# Side-chain swaps in a minibinder against a DUF3870 protein

The target is a DUF3870 domain-containing protein from Eubacteriales. Its binding site consists mostly of beta strands, bordered by loops and a few helical residues.

Target sequence: MDYPENTIYLVGHAKVANDNPISQAYGIFFLSIVVEKDTHRIVDIASNAILEVSRNFVRCMLTGCDLLDGMDEAVSRVRSRYYGSSQKALVAALRDANGRLRDILSVRK

The binder is a helical miniprotein of 67 residues that meets the site mainly through helices 1 and 3.

Starting binder sequence: SGPEEIAAQLADAVRDVAPDLDVRPVDRRLRRWLRRNPHASLSTFAQVGARIFNEAYAAYLERKARQ

Folding the sequences together gives this model.
């Protein structure tokens, strides 16, 4: 993984509620996110969704979103376009990532 | 950011949900993997990292259930 100096890496996460052995094997839903420092736009994003098509869809859907001030739009995209069983976990992980970004920015004042 | 910052971010996320899980062995596996795969895609890293941590998390949950 090699990204320009003007980007930062962060992780959002959420527990996966489950009573399915496959869901237990996941346990935690992760979003690995690369954002541009000045715009806070997502330049790359990856999830641990089980299916490759789901992982690719999440990347295509959320690349370009403003992770700092664009959360309503990002969540709206997920709720209107991503009907997988991990939809709630994806929304929660996005909100966690937004909170982590805000913490990082507050330290760099 | 270097491999250490990337691994630390993932470890911090897991520590939120499993605070008494010892993440050091998993962190070492991730750092070794990143050094061996410096050009891996974000997607490949996300899958590998999540698998490694979720294996440790599953074992942790099994131990907690037996208590």
């Amino acid at each position: 993984m090699d990204y320009p100096e003007n980007t930062i890496y962060l992780v959002g996460h959420a527990k996966v509620a489950n009573d399915n052995p496959i869901s237990q094997a996941y346990g935690i839903f992760f979003l690995s996110i690369v954002v541009e420092k000045d715009t806070h736009r997502i330049v790359d994003i990856a999830s641990n969704a089980i299916l490759e098509v789901s992982r690719n869809f999440v990347r295509c859907m959320l690349t370009g979103c403003d992770l700092l001030d664009g959360m309503d739009e990002a969540v709206s995209r997920v709720r209107s376009r991503y009907y997988g069983s991990s939809q709630k976990a994806l929304v929660a992980a996005l909100r966690d990532a937004n909170g982590r970004l805000r913490d990082i920015l507050s330290v760099r004042k | 950011s270097g491999p250490e910052e990337i691994a630390a971010q993932l470890a911090d996320a897991v520590r939120d949900v499993a605070p008494d899980l010892d993440v050091r062995p998993v962190d070492r596996r991730l750092r070794r993997w990143l050094r061996r795969n410096p050009h891996a895609s974000l997607s490949t890293f996300a899958q590998v990292g999540a698998r490694i941590f979720n294996e440790a998390y599953a074992a942790y949950l099994e131990r907690k259930a037996r208590q």

All structures and binding changes described here come from computation, and none has been checked by experiment. Each variant makes one swap in the best design so far and is compared with that design.

## Gln9 to Asp

Binder Gln9, in helix 1, lies against target strand residues Tyr9, Leu10 and Val11. Swapping it for Asp is predicted to diminish binding. Asp only grazes target Tyr9, probably because it is too short to reach along the strand.

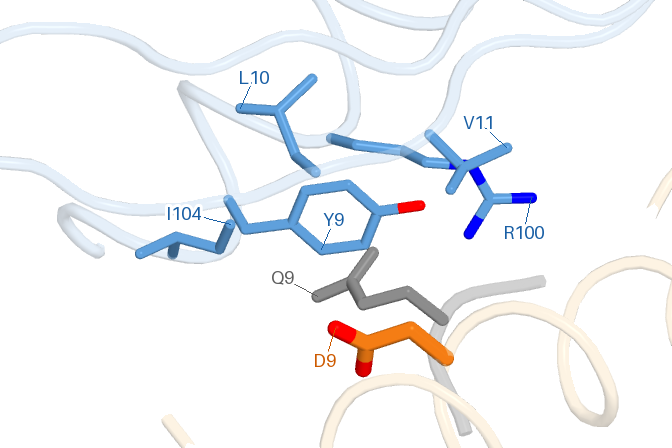
Binder Gln9 (gray) to Asp (orange), with target residues in blue, including Tyr9, Leu10 and Val11. The close-ups each come from a single predicted structure, whose polar contacts are dashed; some don't hold up in repeat predictions, and the text doesn't count them.

## Tyr57 to Leu

In helix 3, binder Tyr57 rests on target Gly27 and Ile28. With Leu here, predicted binding is greatly diminished. The complex cannot be modelled reliably, so no contacts are available to explain the loss.

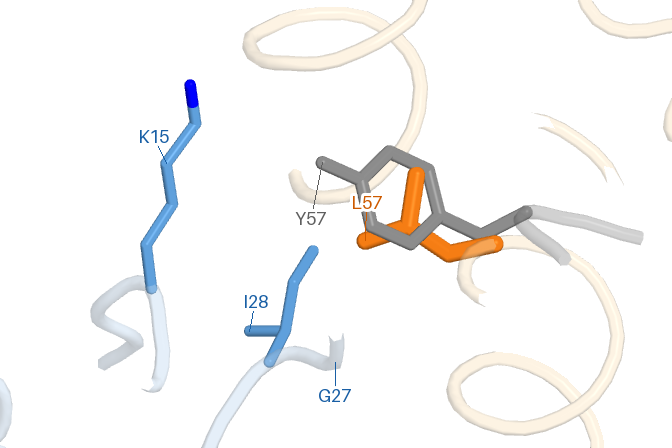
Binder Tyr57 to Leu, near target Lys15, Gly27 and Ile28.

## Gln9 to Leu

This variant puts a nonpolar side chain where binder Gln9 meets target Tyr9, Leu10 and Val11. The swap is predicted to diminish binding. Of those partners, Leu keeps only Tyr9. Taken with Asp, this suggests that the strand suits Gln's combination of length and a neutral polar tip.

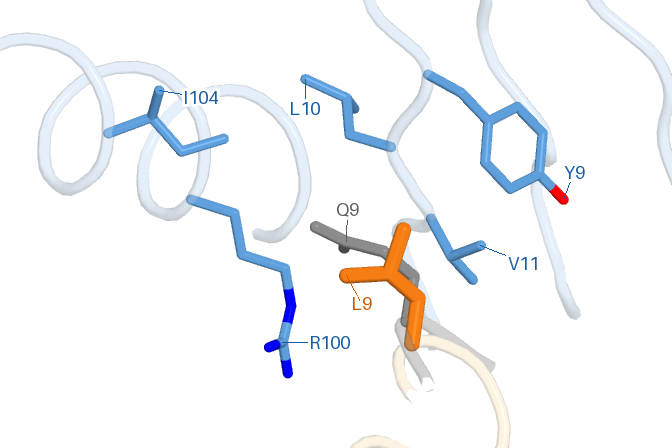
Binder Gln9 to Leu, beside target Tyr9, Leu10 and Val11.

## Ala50 to Gly

Binder Ala50, in helix 3, touches target Phe30 and Asn48. Removing its methyl group is predicted to boost binding, and Gly50 is carried forward. Gly makes little contact with either residue, while binder Ser43 gains hydrogen bonds to target Arg55. Although Gly usually destabilizes a helix, its small size may let this one settle more favorably on the target.

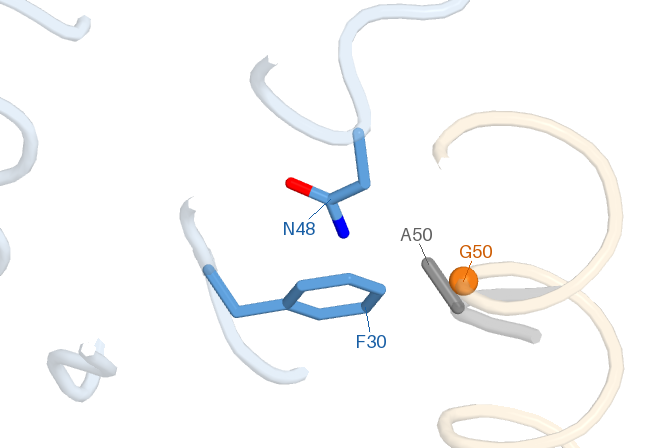
Binder Ala50 to Gly, facing target Phe30 and Asn48.

## Ala46 to Met

One helical turn away, binder Ala46 touches only the target's own Ala46. Met leaves predicted binding about the same, so Ala stays. The longer side chain also reaches target Phe30, Ser32, Ser47 and Asn48, but binder Pro38 loses a backbone hydrogen bond to target Met1. These changes may offset each other.

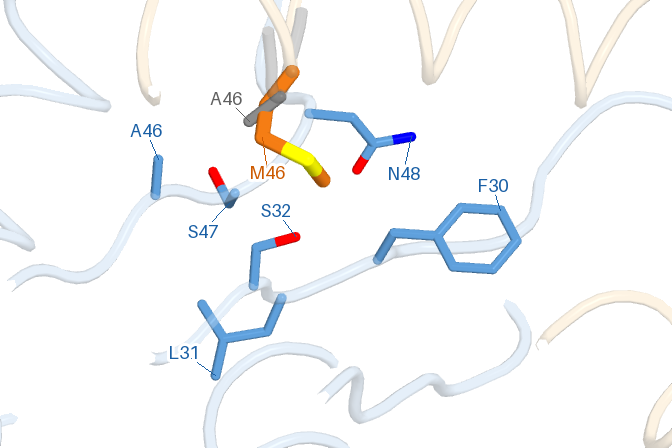
Binder Ala46 to Met, with target Phe30, Ser32, Ala46, Ser47 and Asn48.

## Val26 to Ala

Binder Val26 sits in helix 2 and has no lasting contact with the target. Trimming it to Ala is predicted to boost binding, and Ala26 joins Gly50 in the best design so far. Ala has no lasting contact either, but binder Gln9 now packs on target Leu10 and Val11 and hydrogen-bonds to the Val11 backbone. The effect is presumably indirect, perhaps through a shift in how the binder's helices fit together.

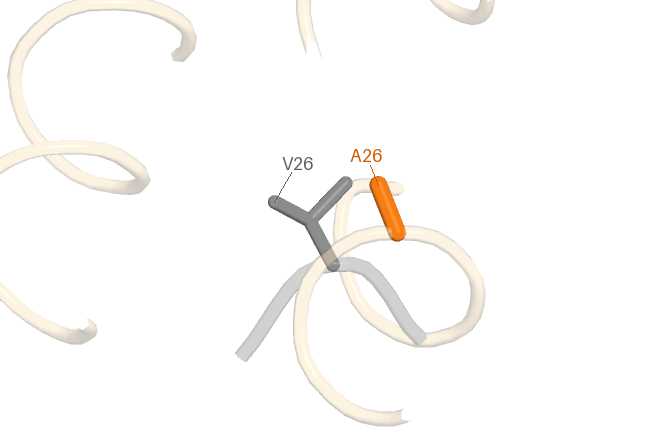
Binder Val26 to Ala, with no target residue near enough to be drawn.

## Tyr57 to Leu, with Ala26 and Gly50

Leu again replaces binder Tyr57, whose ring still covers target Gly27 and Ile28. Binding is predicted to diminish sharply. Leu touches Ile28 but misses Gly27. Because glycine leaves its backbone exposed, a flat ring may cover that spot better than a branched side chain can.

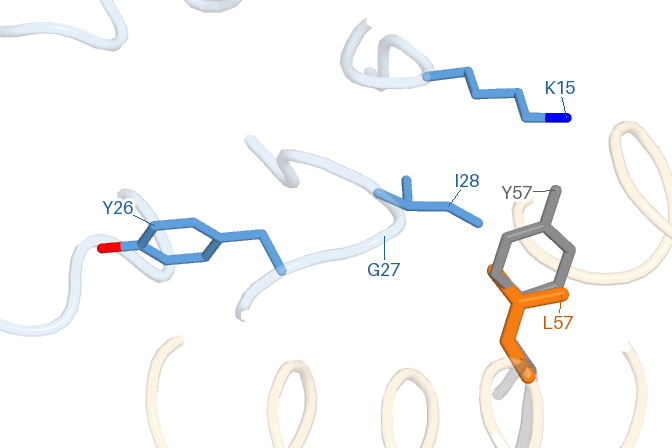
Binder Tyr57 to Leu, beside target Tyr26, Gly27 and Ile28.

## Asn54 to Phe

Binder Asn54, in helix 3, lies against target Gly27 and Ile28 and hydrogen-bonds to the Ile28 backbone. Phe is predicted to diminish binding greatly. No dependable bound structure emerges, but Phe has no polar group to make that bond and may also be too bulky.

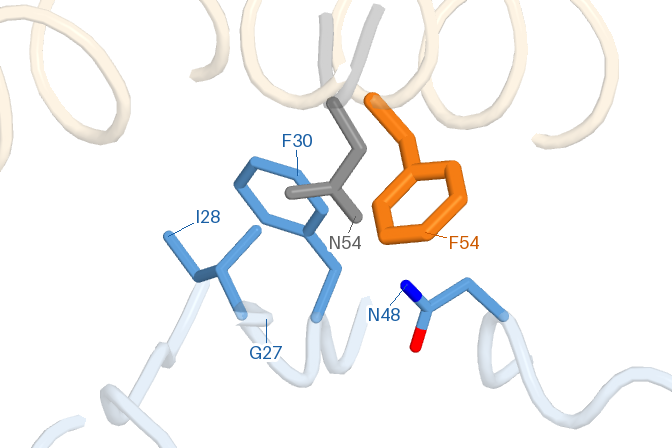
Binder Asn54 to Phe, near target Gly27, Ile28, Phe30 and Asn48.

## Asn54 to Trp

Here Trp replaces the binder amide that bonds to the backbone of target Ile28. Predicted binding is severely diminished, and the binder's placement is again uncertain. Trp can donate a hydrogen bond, but its large ring probably cannot put the donor where Asn does.

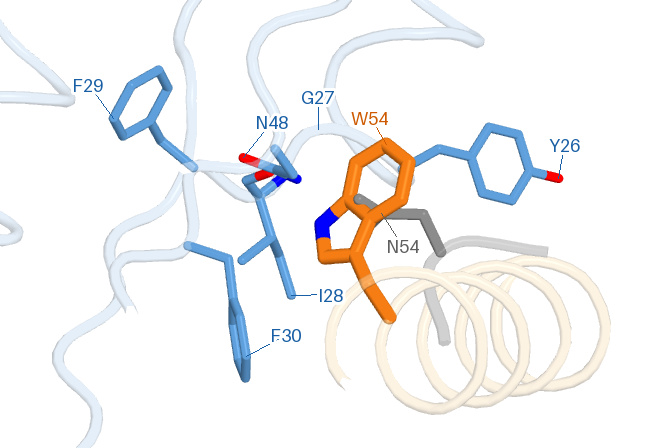
Binder Asn54 to Trp, with target Tyr26 through Phe30 and Asn48.

## Tyr57 to Ile

This swap exchanges the binder ring over target Gly27 and Ile28 for a beta-branched side chain. It is predicted to diminish binding by a wide margin. Like Leu, Ile retains only the Ile28 contact, which suggests that hydrophobicity cannot substitute for Tyr's shape and reach.

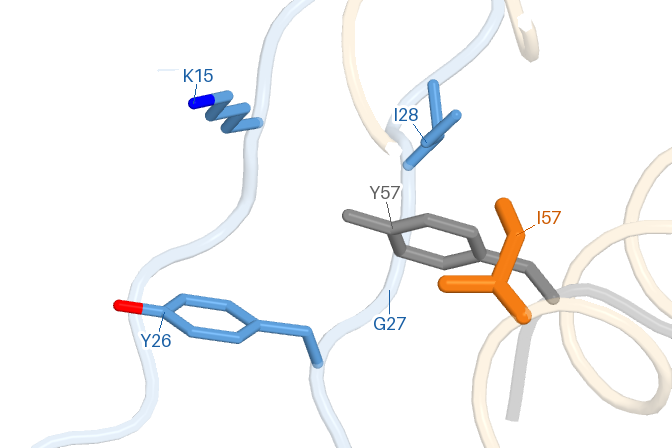
Binder Tyr57 to Ile, near target Lys15, Tyr26, Gly27 and Ile28.

## Phe45 to Glu

Binder Phe45, in helix 3, leans on target Met1. With Glu, predicted binding is essentially unchanged, and Phe is retained. Glu makes no persistent target contact, and binder Ala40 loses its backbone hydrogen bond to Met1. These contacts with the target's N-terminus therefore seem to contribute little.

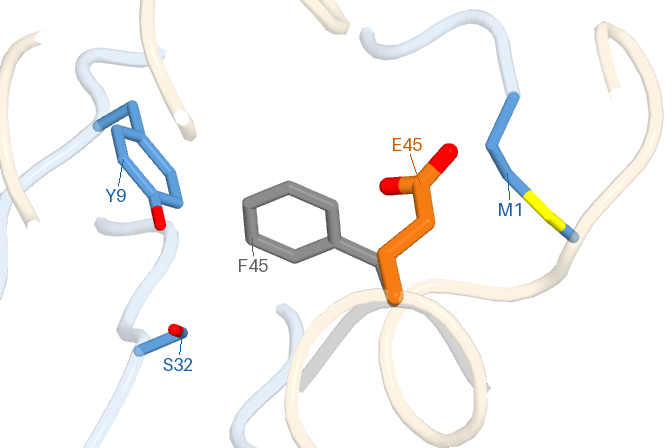
Binder Phe45 to Glu, with target Met1, Tyr9 and Ser32.

## Ala46 to Met, with Ala26 and Gly50

Binder Ala46, still touching only target Ala46, again becomes Met. This time the swap is predicted to boost binding, and Met46 is carried forward. Its flexible, nonpolar chain spreads over target strand residues Phe30, Leu31, Ser32, Ala46 and Ser47, likely filling space that Ala leaves open.

The earlier Met variant differs only in having Val at binder position 26, and there Met touches target Asn48 rather than Leu31. Ala26 may thus allow a better fit, so the value of a swap can depend on the rest of the binder.

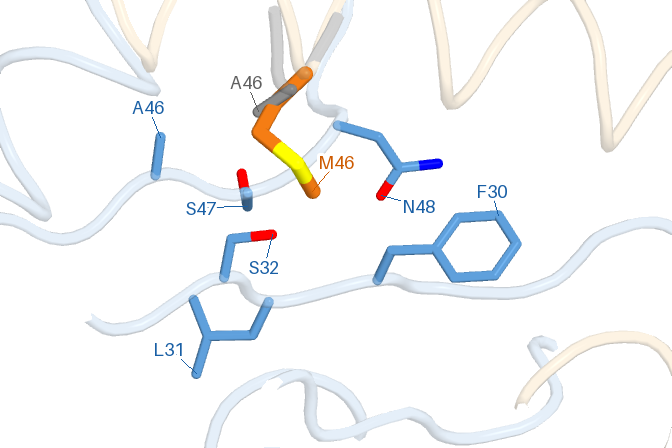
Binder Ala46 to Met, with target Phe30, Leu31, Ser32, Ala46 and Ser47.

## Met46 to Glu

Binder Met46 spans the target strands bearing Phe30 and Ala46, and Glu offers similar length with a negative charge. The swap is predicted to diminish binding drastically. Glu keeps much of the packing and hydrogen-bonds to target Ser32, while target Arg55 trades its bonds with binder Ser43 for one with binder Gln47. The bond to Ser32 probably cannot repay the cost of stripping water from a carboxylate.

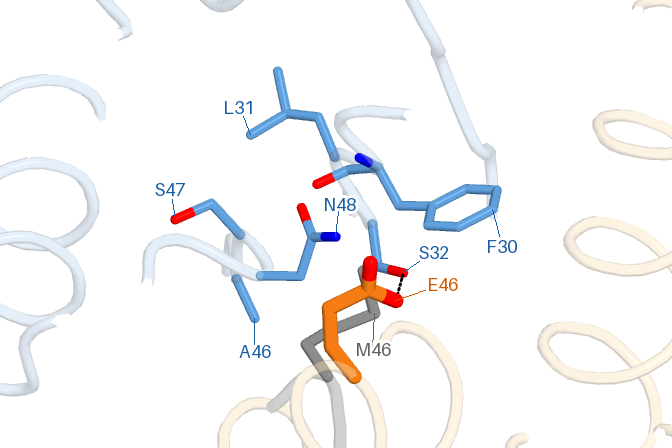
Binder Met46 to Glu, facing target Phe30, Ser32, Ala46, Ser47 and Asn48.

## Asn54 to Asp

Binder Asn54 touches target Gly27 and bonds to the Ile28 backbone, and Asp has nearly the same shape. Predicted binding diminishes steeply. Asp only brushes target Tyr26 and Ile28, and the hydrogen bond is gone. Since Asp lacks Asn's donor group, this result and those for Phe and Trp point to a need for a compact, neutral donor.

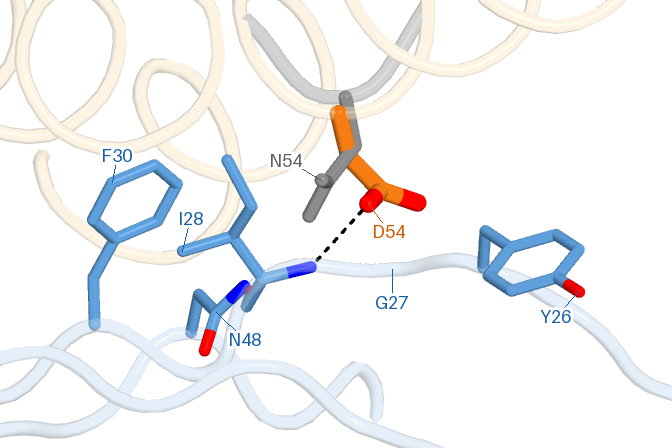
Binder Asn54 to Asp, beside target Tyr26, Gly27 and Ile28.

## Ala13 to Leu

In helix 1, binder Ala13 sits against target His13 and Phe30. Enlarging it to Leu is predicted to diminish binding. Leu adds contacts with target Val11 and Arg100, but binder Asp16 loses its packing on target His13, and binder Met46 loses target Leu31. The extra bulk may prop the surfaces apart.

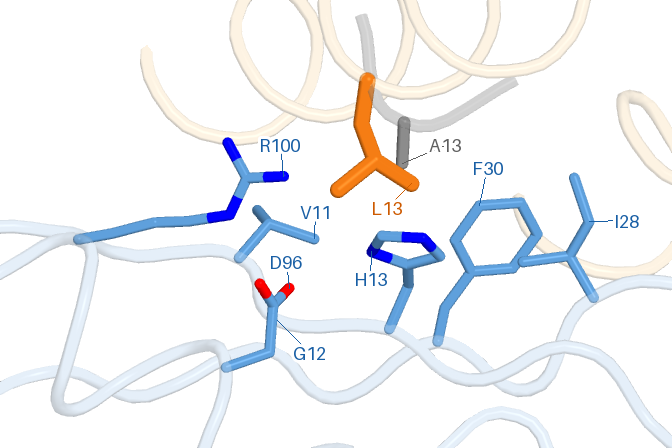
Binder Ala13 to Leu, among target Val11, His13, Phe30 and Arg100.

## Ser41 to Thr

Binder Ser41, in the loop before helix 3, makes only glancing contact with target Met1. Thr has no appreciable effect on predicted binding, so Ser remains. The contact stays marginal, and the added methyl group apparently finds little to pack against.

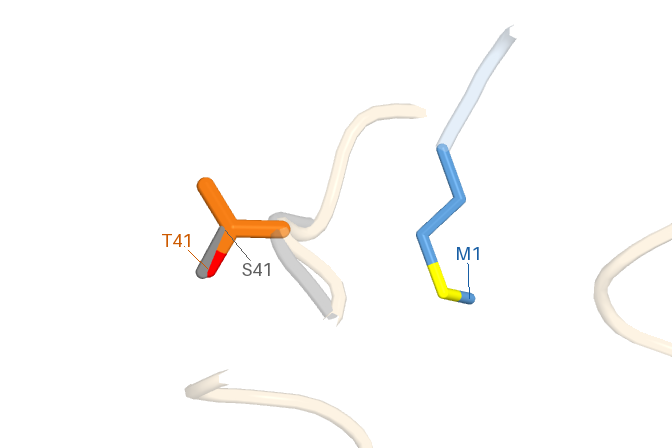
Binder Ser41 to Thr, near target Met1.

## Tyr57 to Ile, with Ala26, Gly50 and Met46

With Met46 in place, Ile again replaces binder Tyr57 over target Gly27 and Ile28. Once more, binding is predicted to diminish greatly. Ile scarcely reaches target Ile28, and binder Val17 loses contact with target Lys15. Fuller packing at binder position 46 does not appear to make up for the missing ring.

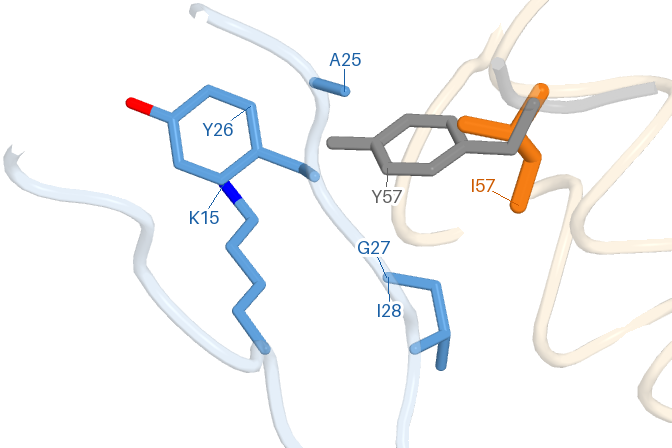
Binder Tyr57 to Ile, with target Lys15 and Ala25 through Ile28.

## Val26 to Ala, Ala46 to Met and Ala50 to Gly together

The best design overall carries these three swaps, which together are predicted to boost binding greatly over the start.

Final binder sequence: SGPEEIAAQLADAVRDVAPDLDVRPADRRLRRWLRRNPHASLSTFMQVGGRIFNEAYAAYLERKARQ

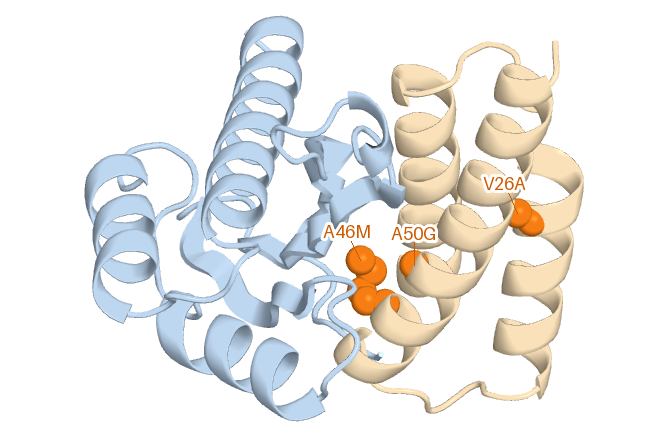
The whole complex, with the target pale blue, the binder pale orange and the swapped binder positions 26, 46 and 50 as orange spheres.

## What this target wants from a binder

The predictions favor a binder that covers the strands around target Phe30 with nonpolar side chains and hydrogen-bonds to nearby backbone. In binder helix 3, they favor Asn54 as a compact partner for the backbone of target Ile28, and the Tyr57 ring over target Gly27 and Ile28. They also favor tiny Gly at binder position 50 and long, uncharged Met at 46, although Met's benefit appears only with Ala26 in helix 2.

In binder helix 1, the predictions prefer Gln9, which reaches the backbone of target Tyr9 and Val11 in the final model, and a small residue at position 13. Binder positions 41 and 45 each tolerate the one swap tried.

The binder changes to avoid, by these predictions, are a negative charge at 9, 46 or 54, a large aromatic at 54, Leu or Ile at 57, and Leu at 9 or 13.